Designing a minibinder against the ribosome maturation factor RimM

The surface of RimM that this binder covers is a group of strands and their connecting loops, with a helix alongside. It offers exposed aromatic and aliphatic side chains, bordered by polar and acidic ones. The binder lays its first and third helices across it.

Target sequence: MTSPHILMGVVASAHGVQGQVKIKIFATSPTSFMTHKKFSDKSGKQLFLFKNFSVFKENIIIGTLEEVTTRNQAENLKGTELYISRDQLPSIKDEEYYYEDLIGLEVRDNSGEQIGVVKAVYNFGSGDLIEIKLSDSRETVVLPFTREAIPTVSISDGYLIINQIVLNQFRTTKRDEKSL

Starting binder: QEDDDLGPFSYRAMIYFLAQLLEIFQETGDLEEIRREAREFFRQIRDKRDRRRFLRLFRKLFRYMERQQQ

Here is the predicted structure of the unmutated complex.
């Protein structure tokens, strides 16, 4: 149930020629990410130690790693996922959340009726997908994690609201089954 | 489900690729680029079951993208 390590971001690309990297963060604020200097892989065995960070864009920061001083070294890190131990998480304001905290939330429609639960969140660059297990079937659906699709997220209340119109675009229909 | 996480065309790998396509779409809005990238990825899938799974996932995402541009 409790994950020992939380996905905080991913290296998106090299930045410059001196070994810096662009990092897509998975929190709503770069400040909470930038207070940590020590990250790991999912297992906690491979460590990634950062010297410093600077803000590049809304959800992208630039990081300088210890021992990474060339563009070639930085290019080799593309796709590297950056985790911290859950023990290391700072306090989070109501308007901020980590994507790991979305897993297991109730999924409700606009009427407040529970229709599923969050199974996973998949992130690459700025493109995010959310996987939902529907309550009354074995079906899981994957759809864009956007404000249109998911207008409300309340971690403190334990749910999110999904736009049923968007959800229905991603469900298997009876017509789809017959035409196959 | 664990076997889906181990291969280059596992379910997990497909989902991460689809997230990459969504990023490209959000940055460029270029549906022709999305189609080209998906075709190249699809061409590399040899297993019939994996091909069918990818097409099902991609078609729904692509339809969503088309609706965003109406």
């Amino acid at each position: 149930m409790t994950s020992p390590h939380i996905l905080m971001g991913v290296v998106a690309s090299a930045h410059g020629v001196q070994g810096q990297v662009k990092i897509k963060i998975f929190a709503t604020s770069p400040t909470s990410f930038m207070t940590h200097k020590k990250f790991s892989d999912k297992s906690g065995k491979q460590l990634f130690l950062f010297k410093n960070f600077s803000v590049f864009k809304e959800n992208i920061i630039i990081g300088t790693l210890e021992e990474v001083t060339t563009r070639n070294q930085a290019e080799n890190l593309k796709g590297t996922e950056l985790y911290i131990s859950r023990d290391q998480l700072p306090s989070i304001k109501d308007e901020e959340y980590y994507y790991e905290d979305l897993i297991g939330l109730e999924v409700r429609d606009n009427s407040g009726e529970q229709i599923g639960v969050v199974k996973a969140v998949y992130n690459f660059g700025s493109g995010d997908l959310i996987e939902i297990k529907l309550s009354d079937s074995r079906e899981t659906v994957v759809l864009p994690f956007t404000r249109e699709a998911i207008p409300t997220v309340s971690i403190s209340d334990g749910y999110l609201i999904i736009n049923q119109i968007v959800l229905n675009q991603f469900r298997t229909t009876k017509r789809d089954e017959k035409s196959l | 489900q664990e076997d889906d996480d181990l291969g280059p065309f596992s379910y997990r790998a497909m989902i991460y690729f689809l997230a990459q396509l969504l990023e490209i779409f959000q940055e460029t809005g270029d549906l022709e680029e999305i189609r080209r990238e998906a075709r190249e990825f699809f061409r590399q899938i040899r297993d019939k079951r994996d091909r069918r799974r990818f097409l099902r996932l991609f078609r729904k995402l692509f339809r969503y993208m088309e609706r965003q541009q109406q």

All structures and binding outcomes here come from computation, and none has been measured. The binder has 70 residues, so any three-digit position belongs to the target. Each design is made from the current lead, initially the starting binder, and compared with it.

Design 1. On helix 1, Tyr16 rests against the target's Tyr122. On helix 3, Tyr64 lies on Pro144, Val166 and Phe170 and hydrogen-bonds to Glu148. What follows from Tyr16→Gln/Tyr64→Trp? Prediction: The design is predicted to bind far better and becomes the current lead. Gln16 only grazes the target, while Trp64 covers Pro144, Thr146 and Phe170. The binder shifts, bringing Leu22 onto Leu129, Glu23 onto Phe124 and Gln26 into a hydrogen bond with Ser126. The broad indole may suit its nonpolar patch, or the smaller Gln16 may let helix 1 settle; neither change is tested alone.

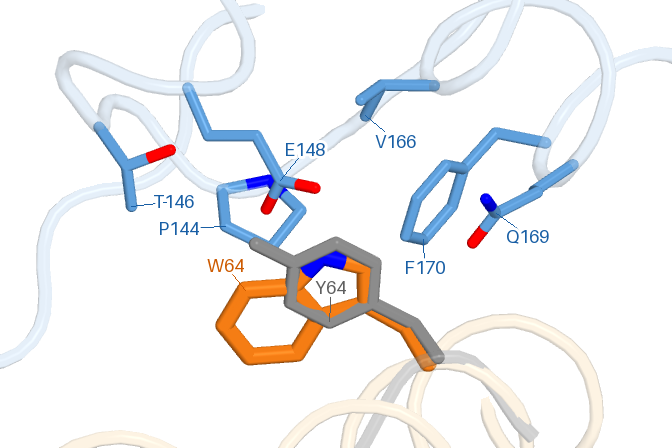
Tyr64→Trp near Pro144, Thr146 and Phe170, with the old side chain gray, the new one orange and the target's residues blue. Throughout, dashed lines are the polar contacts of just the one model drawn; the discussion ignores those that don't recur across predictions.

Design 2. Ala19, on helix 1, sits against Leu129. How does Ala19→Asp fare? Prediction: Predicted affinity falls sharply, and the model finds no reliable placement for the binder. Burying a carboxylate against leucine would cost it its water without supplying a partner, which is the likely problem.

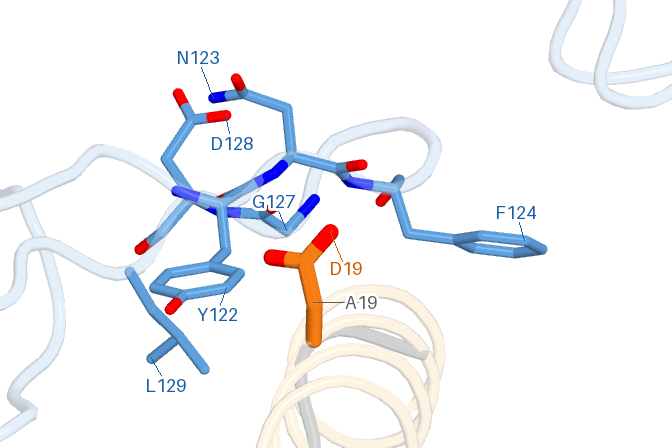
Ala19→Asp near Tyr122, Phe124 and Leu129, with the variant laid onto the earlier pose.

Design 3. Glu23 on helix 1 lies along Phe124 and Gly125, and Leu61 on helix 3 contacts Pro144 and Phe170. What does Glu23→Trp/Leu61→Val do? Prediction: The design scores far below the current lead. Its binding geometry is too uncertain to show new contacts. Tryptophan could crowd the target's loop, and the shorter valine could leave a gap, but their effects cannot be separated.

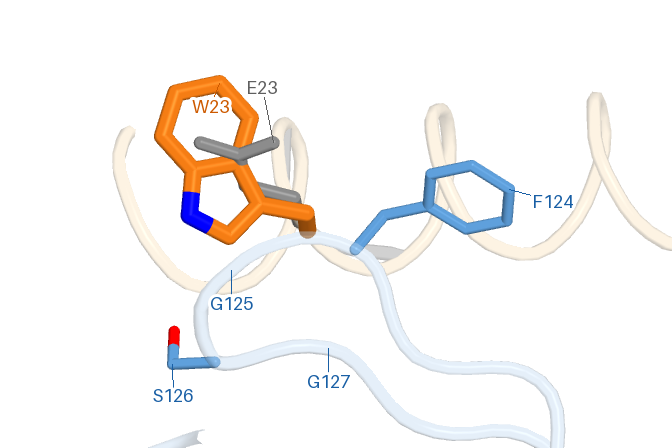
Glu23→Trp beside the target's Phe124, Gly125 and Ser126.

Design 4. Ala19 meets Leu129, while Arg52 on helix 3 just brushes Leu180. What is the effect of Ala19→Val/Arg52→Lys? Prediction: The predicted effect is strongly negative. Val19 reaches Phe124 and Gly127 as well as Leu129, and Lys52 has no lasting contact. Gln20 and Glu23 both lose their packing on Phe124, and Gln26 loses its bond to Ser126. The branched valine may prop helix 1 away from the surface, though the lysine could also contribute.

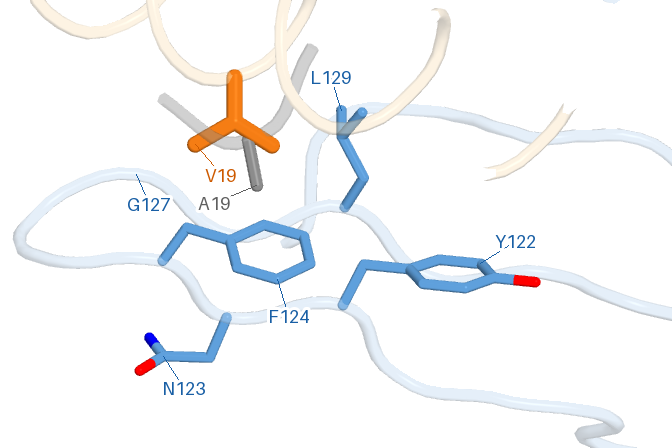
Ala19→Val among Phe124, Gly127 and Leu129.

Design 5. Leu18 on helix 1 lightly touches Leu129. Arg67, near the end of helix 3, lies against Gln169 and hydrogen-bonds to it. How does Leu18→Gln/Arg67→Ile compare? Prediction: It is predicted to bind worse. Gln18 remains marginal, and Ile67 makes only faint contact with Gln169. Lys60 gains a hydrogen bond to Thr172, but Tyr11 loses one to Glu131. Isoleucine cannot replace arginine's hydrogen bond, and a polar residue at 18 may also weaken the binder's own packing.

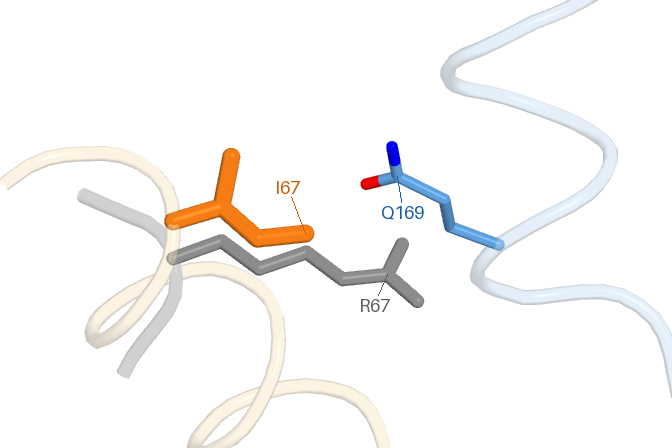
Arg67→Ile next to the target's Gln169.

Design 6. Gln26 on helix 1 hydrogen-bonds to Ser126, in a target loop. What happens with Gln26→Glu? Prediction: Predicted affinity drops a long way. Glu26 loses that bond and merely skims Gly127. The two side chains have nearly the same shape, so the added charge or the loss of the amide's hydrogen-bond donor probably matters.

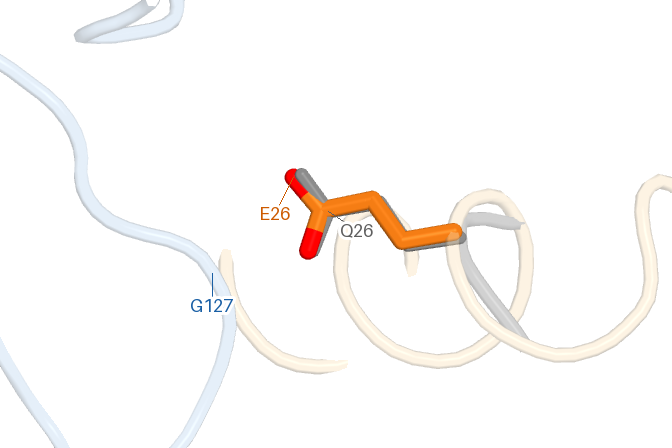
Gln26→Glu near Gly127, with the old binder laid onto the new pose.

Design 7. Arg59 on helix 3 makes glancing contact with Ser179. Does Arg59→Met make a difference? Prediction: The design scores about level with the current lead, which is kept. Met59 has no persistent partner on the target, and the arginine apparently contributes little in this pose.

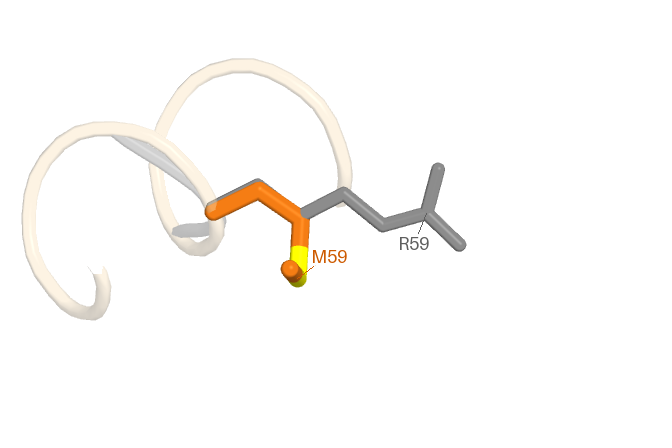
Arg59→Met, with the old binder laid onto the new pose and no target residue close enough to draw.

Design 8. Tyr11 on helix 1 leans on Glu131 and hydrogen-bonds to both it and Thr140. Arg56 on helix 3 rests on Leu180. What comes of Tyr11→His/Arg56→Leu? Prediction: This design is predicted to bind better and takes over as the current lead. His11 keeps the bond to Glu131, and Leu56 contacts Asp176 as well as Leu180. The pose moves, and Leu61 comes off Phe170. Leucine may be a better nonpolar partner for Leu180, or the compact histidine may fit its polar site more easily; the credit cannot be divided.

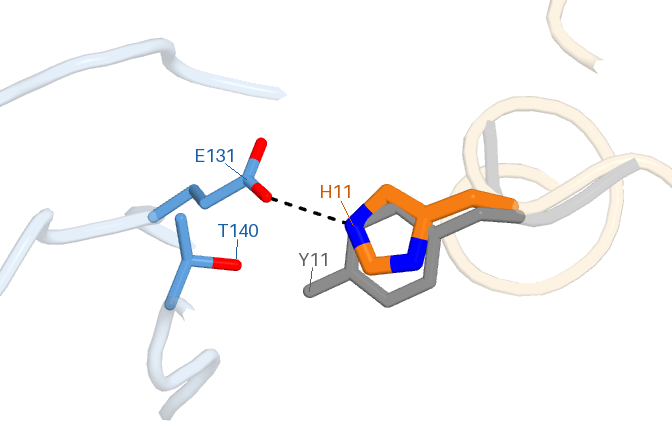
Tyr11→His beside Glu131 and Thr140, with the old binder laid onto the new pose.

Design 9. Asp5, in the binder's opening loop, has no regular target contact. Gln26 now hydrogen-bonds to Ser126 and the backbone of Gly127. What does Asp5→Leu/Gln26→Glu give? Prediction: The predicted effect is negative. Leu5 stays clear of the target, while Glu26 touches and bonds to Ser126 but lacks the link to Gly127. New contacts from Leu55 to Leu180 and Arg59 to Ser179 do not compensate. Taken with design 6, this suggests that the loop prefers a neutral amide even when glutamate can reach the serine.

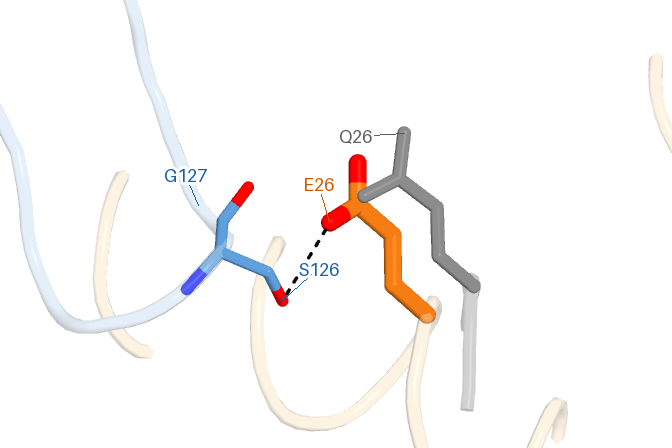
Gln26→Glu beside Ser126 and Gly127.

Design 10. Glu23 runs along Phe124 and Gly125. How does Glu23→Leu perform? Prediction: It scores below the current lead. Leu23 contacts Ser126 instead, and the binder shifts. Helix 3 gains contacts with Ser179 and Leu180, but Gln16 loses a hydrogen bond that it makes to the Asn123 backbone in the lead. Glutamate may suit this edge because its stem can lie on the ring while its charged tip stays in water.

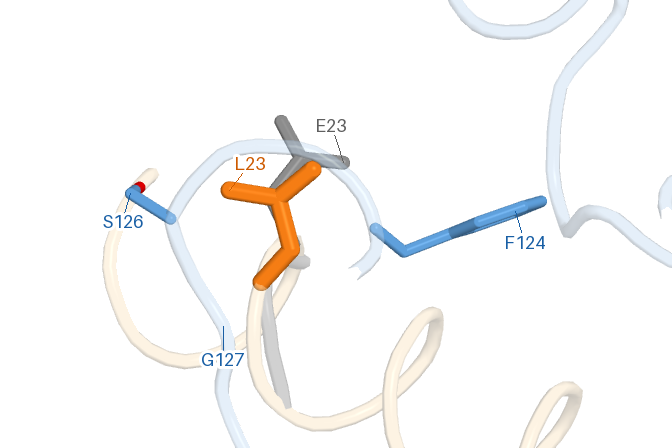
Glu23→Leu near Phe124, Ser126 and Gly127, with the old binder laid onto the new pose.

Design 11. Ile15 on helix 1 nestles among Tyr122, Leu129 and Val142, and Arg52 now lies on Leu180. What results from Ile15→Tyr/Arg52→Tyr? Prediction: Predicted affinity falls. Tyr52 hydrogen-bonds to Ser179 and the Asp176 backbone, and Leu61 regains Phe170. In the shifted pose, however, both Tyr15 and Leu22 miss Leu129, and His11 loses its bond to Glu131. A plausible reading is that the large ring at 15 disturbs helix 1, although neither tyrosine is tested separately.

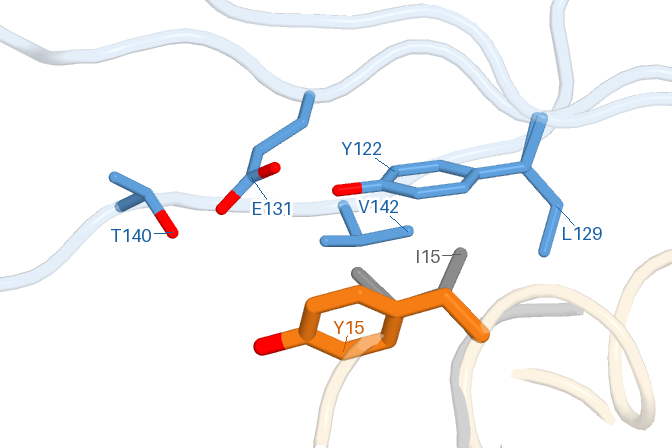
Ile15→Tyr among Tyr122, Leu129 and Val142.

Design 12. Leu6, in the opening loop, makes no sustained contact with RimM. What is the effect of Leu6→Tyr? Prediction: Predicted binding is essentially unchanged, and the current lead stays. Tyr6 finds no stable partner either, as might be expected outside the interface.

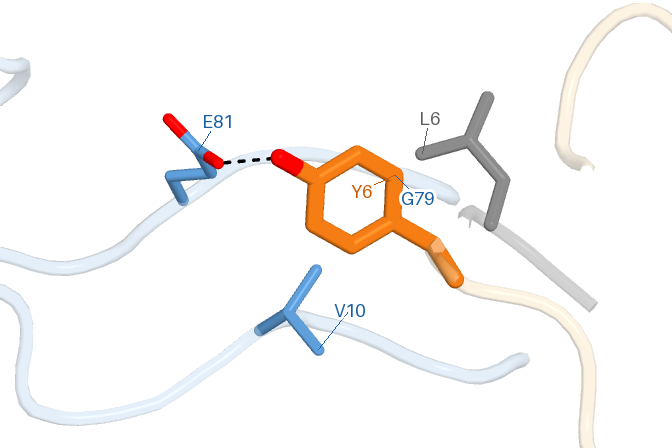
Leu6→Tyr with the target's Val10, Gly79 and Glu81, the old binder laid onto the new pose.

Design 13. Ala19 contacts Leu129, and one helical turn later Glu23 contacts Phe124 and Gly125. How does Ala19→Leu/Glu23→Met fare? Prediction: The design is predicted to bind much worse. Leu19 touches Tyr122, Phe124, Asp128 and Leu129, but Met23 only brushes the loop. Gln16 loses its backbone bond to Asn123, Gln20 leaves Phe124, and Lys60 loses its backbone bond to Arg171. Either change may be responsible, though the result fits the idea from design 4 that bulk at 19 displaces its neighbors.

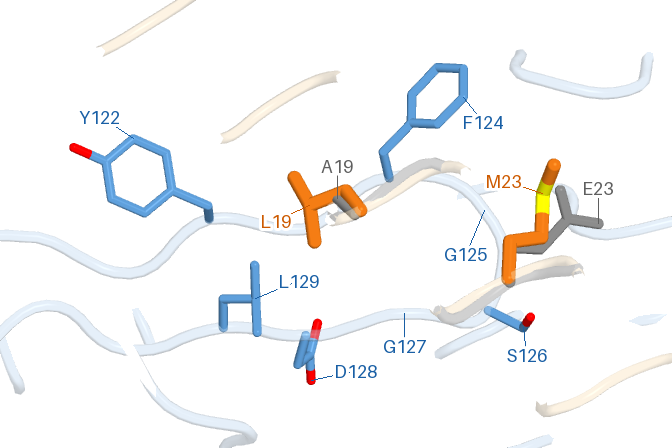
Ala19→Leu/Glu23→Met near Tyr122, Phe124 and Leu129, with the old binder laid onto the new pose.

Design 14. Asp5 remains away from the target. Lys60 on helix 3 lies across Phe170, hydrogen-bonds to the Arg171 backbone and forms a salt bridge with Asp176. What does Asp5→Ser/Lys60→Ser do? Prediction: It scores far below the current lead. Ser5 is not engaged, and Ser60 keeps only the Phe170 contact. The binder moves, costing helix 1 its Gln16 hydrogen bond and the packing of Leu22 on Leu129. The loss of lysine's reach and charge is the likelier cause, though it is not isolated.

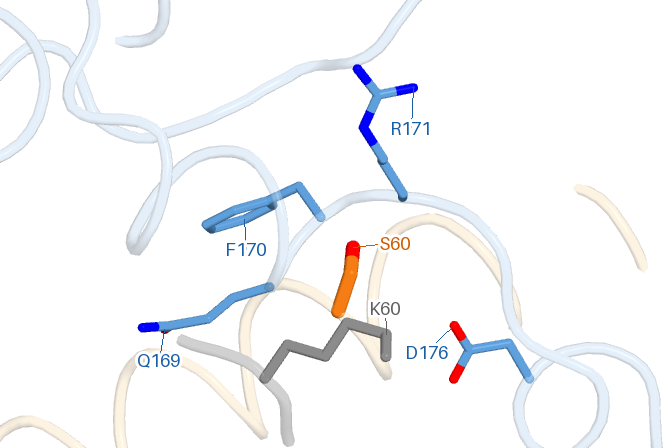
Lys60→Ser near Phe170, Arg171 and Asp176.

Design 15. Leu57 on helix 3 has no consistent contact with the target. What follows from Leu57→Arg? Prediction: Predicted affinity rises, and this design becomes the current lead. Arg57 forms a salt bridge with Glu139, hydrogen-bonds to the side chain and backbone of Thr140, and lies against Val142. As the pose adjusts, Arg53 also pairs with Glu139, while Lys60 gives up its Arg171 bond and Trp64 leaves Thr146. Arginine's length and positive tip probably let it use an acidic edge that leucine cannot.

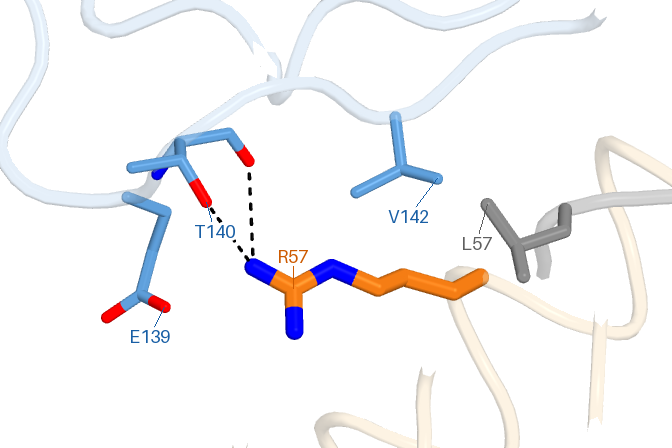
Leu57→Arg with Glu139, Thr140 and Val142.

Design 15 is the best overall, carrying Tyr11→His/Tyr16→Gln/Arg56→Leu/Leu57→Arg/Tyr64→Trp. It is predicted to bind far better than the starting binder, and its interface is modelled with confidence.

Final binder: QEDDDLGPFSHRAMIQFLAQLLEIFQETGDLEEIRREAREFFRQIRDKRDRRRFLLRFRKLFRWMERQQQ

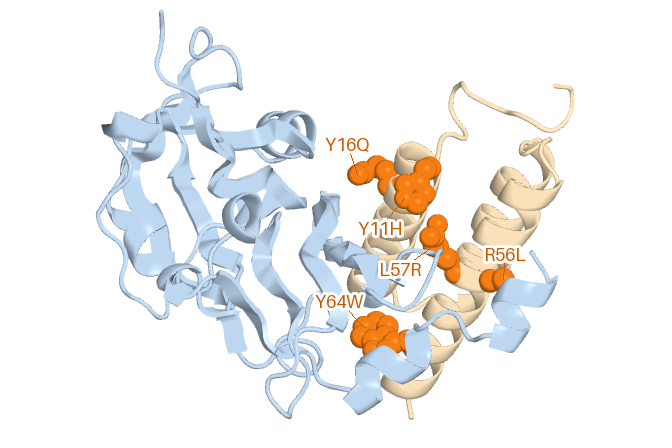
The whole final complex, with the target pale blue, the binder pale orange and the side chains that differ from the start as orange spheres.

On helix 1, the predictions favor a close fit to the target's Tyr122, Phe124 and Leu129, with aliphatic Ile15 and Leu22 around a small Ala19. Polar side chains line this patch: His11 bonds to Glu131, Gln16 to the Asn123 backbone and Gln26 to Ser126, while Gln20 and Glu23 lie on Phe124.

On helix 3, they favor nonpolar cover for Pro144 and Phe170 from Leu61 and Trp64, and for Leu180 from Leu56. Long basic side chains complete the interface, with Arg53 and Arg57 at Glu139, Lys60 across Phe170 and Arg67 at Gln169. Of the retained changes, only Arg57 is tested alone.

The predictions argue against aspartate at binder position 19, glutamate at 26 and nonpolar replacements for Glu23. With less certainty, since these changes come in pairs, they also disfavor bulk at 15 or 19 and shorter side chains at 60, 61 or 67. The changes tried at 6 and 59 make little predicted difference.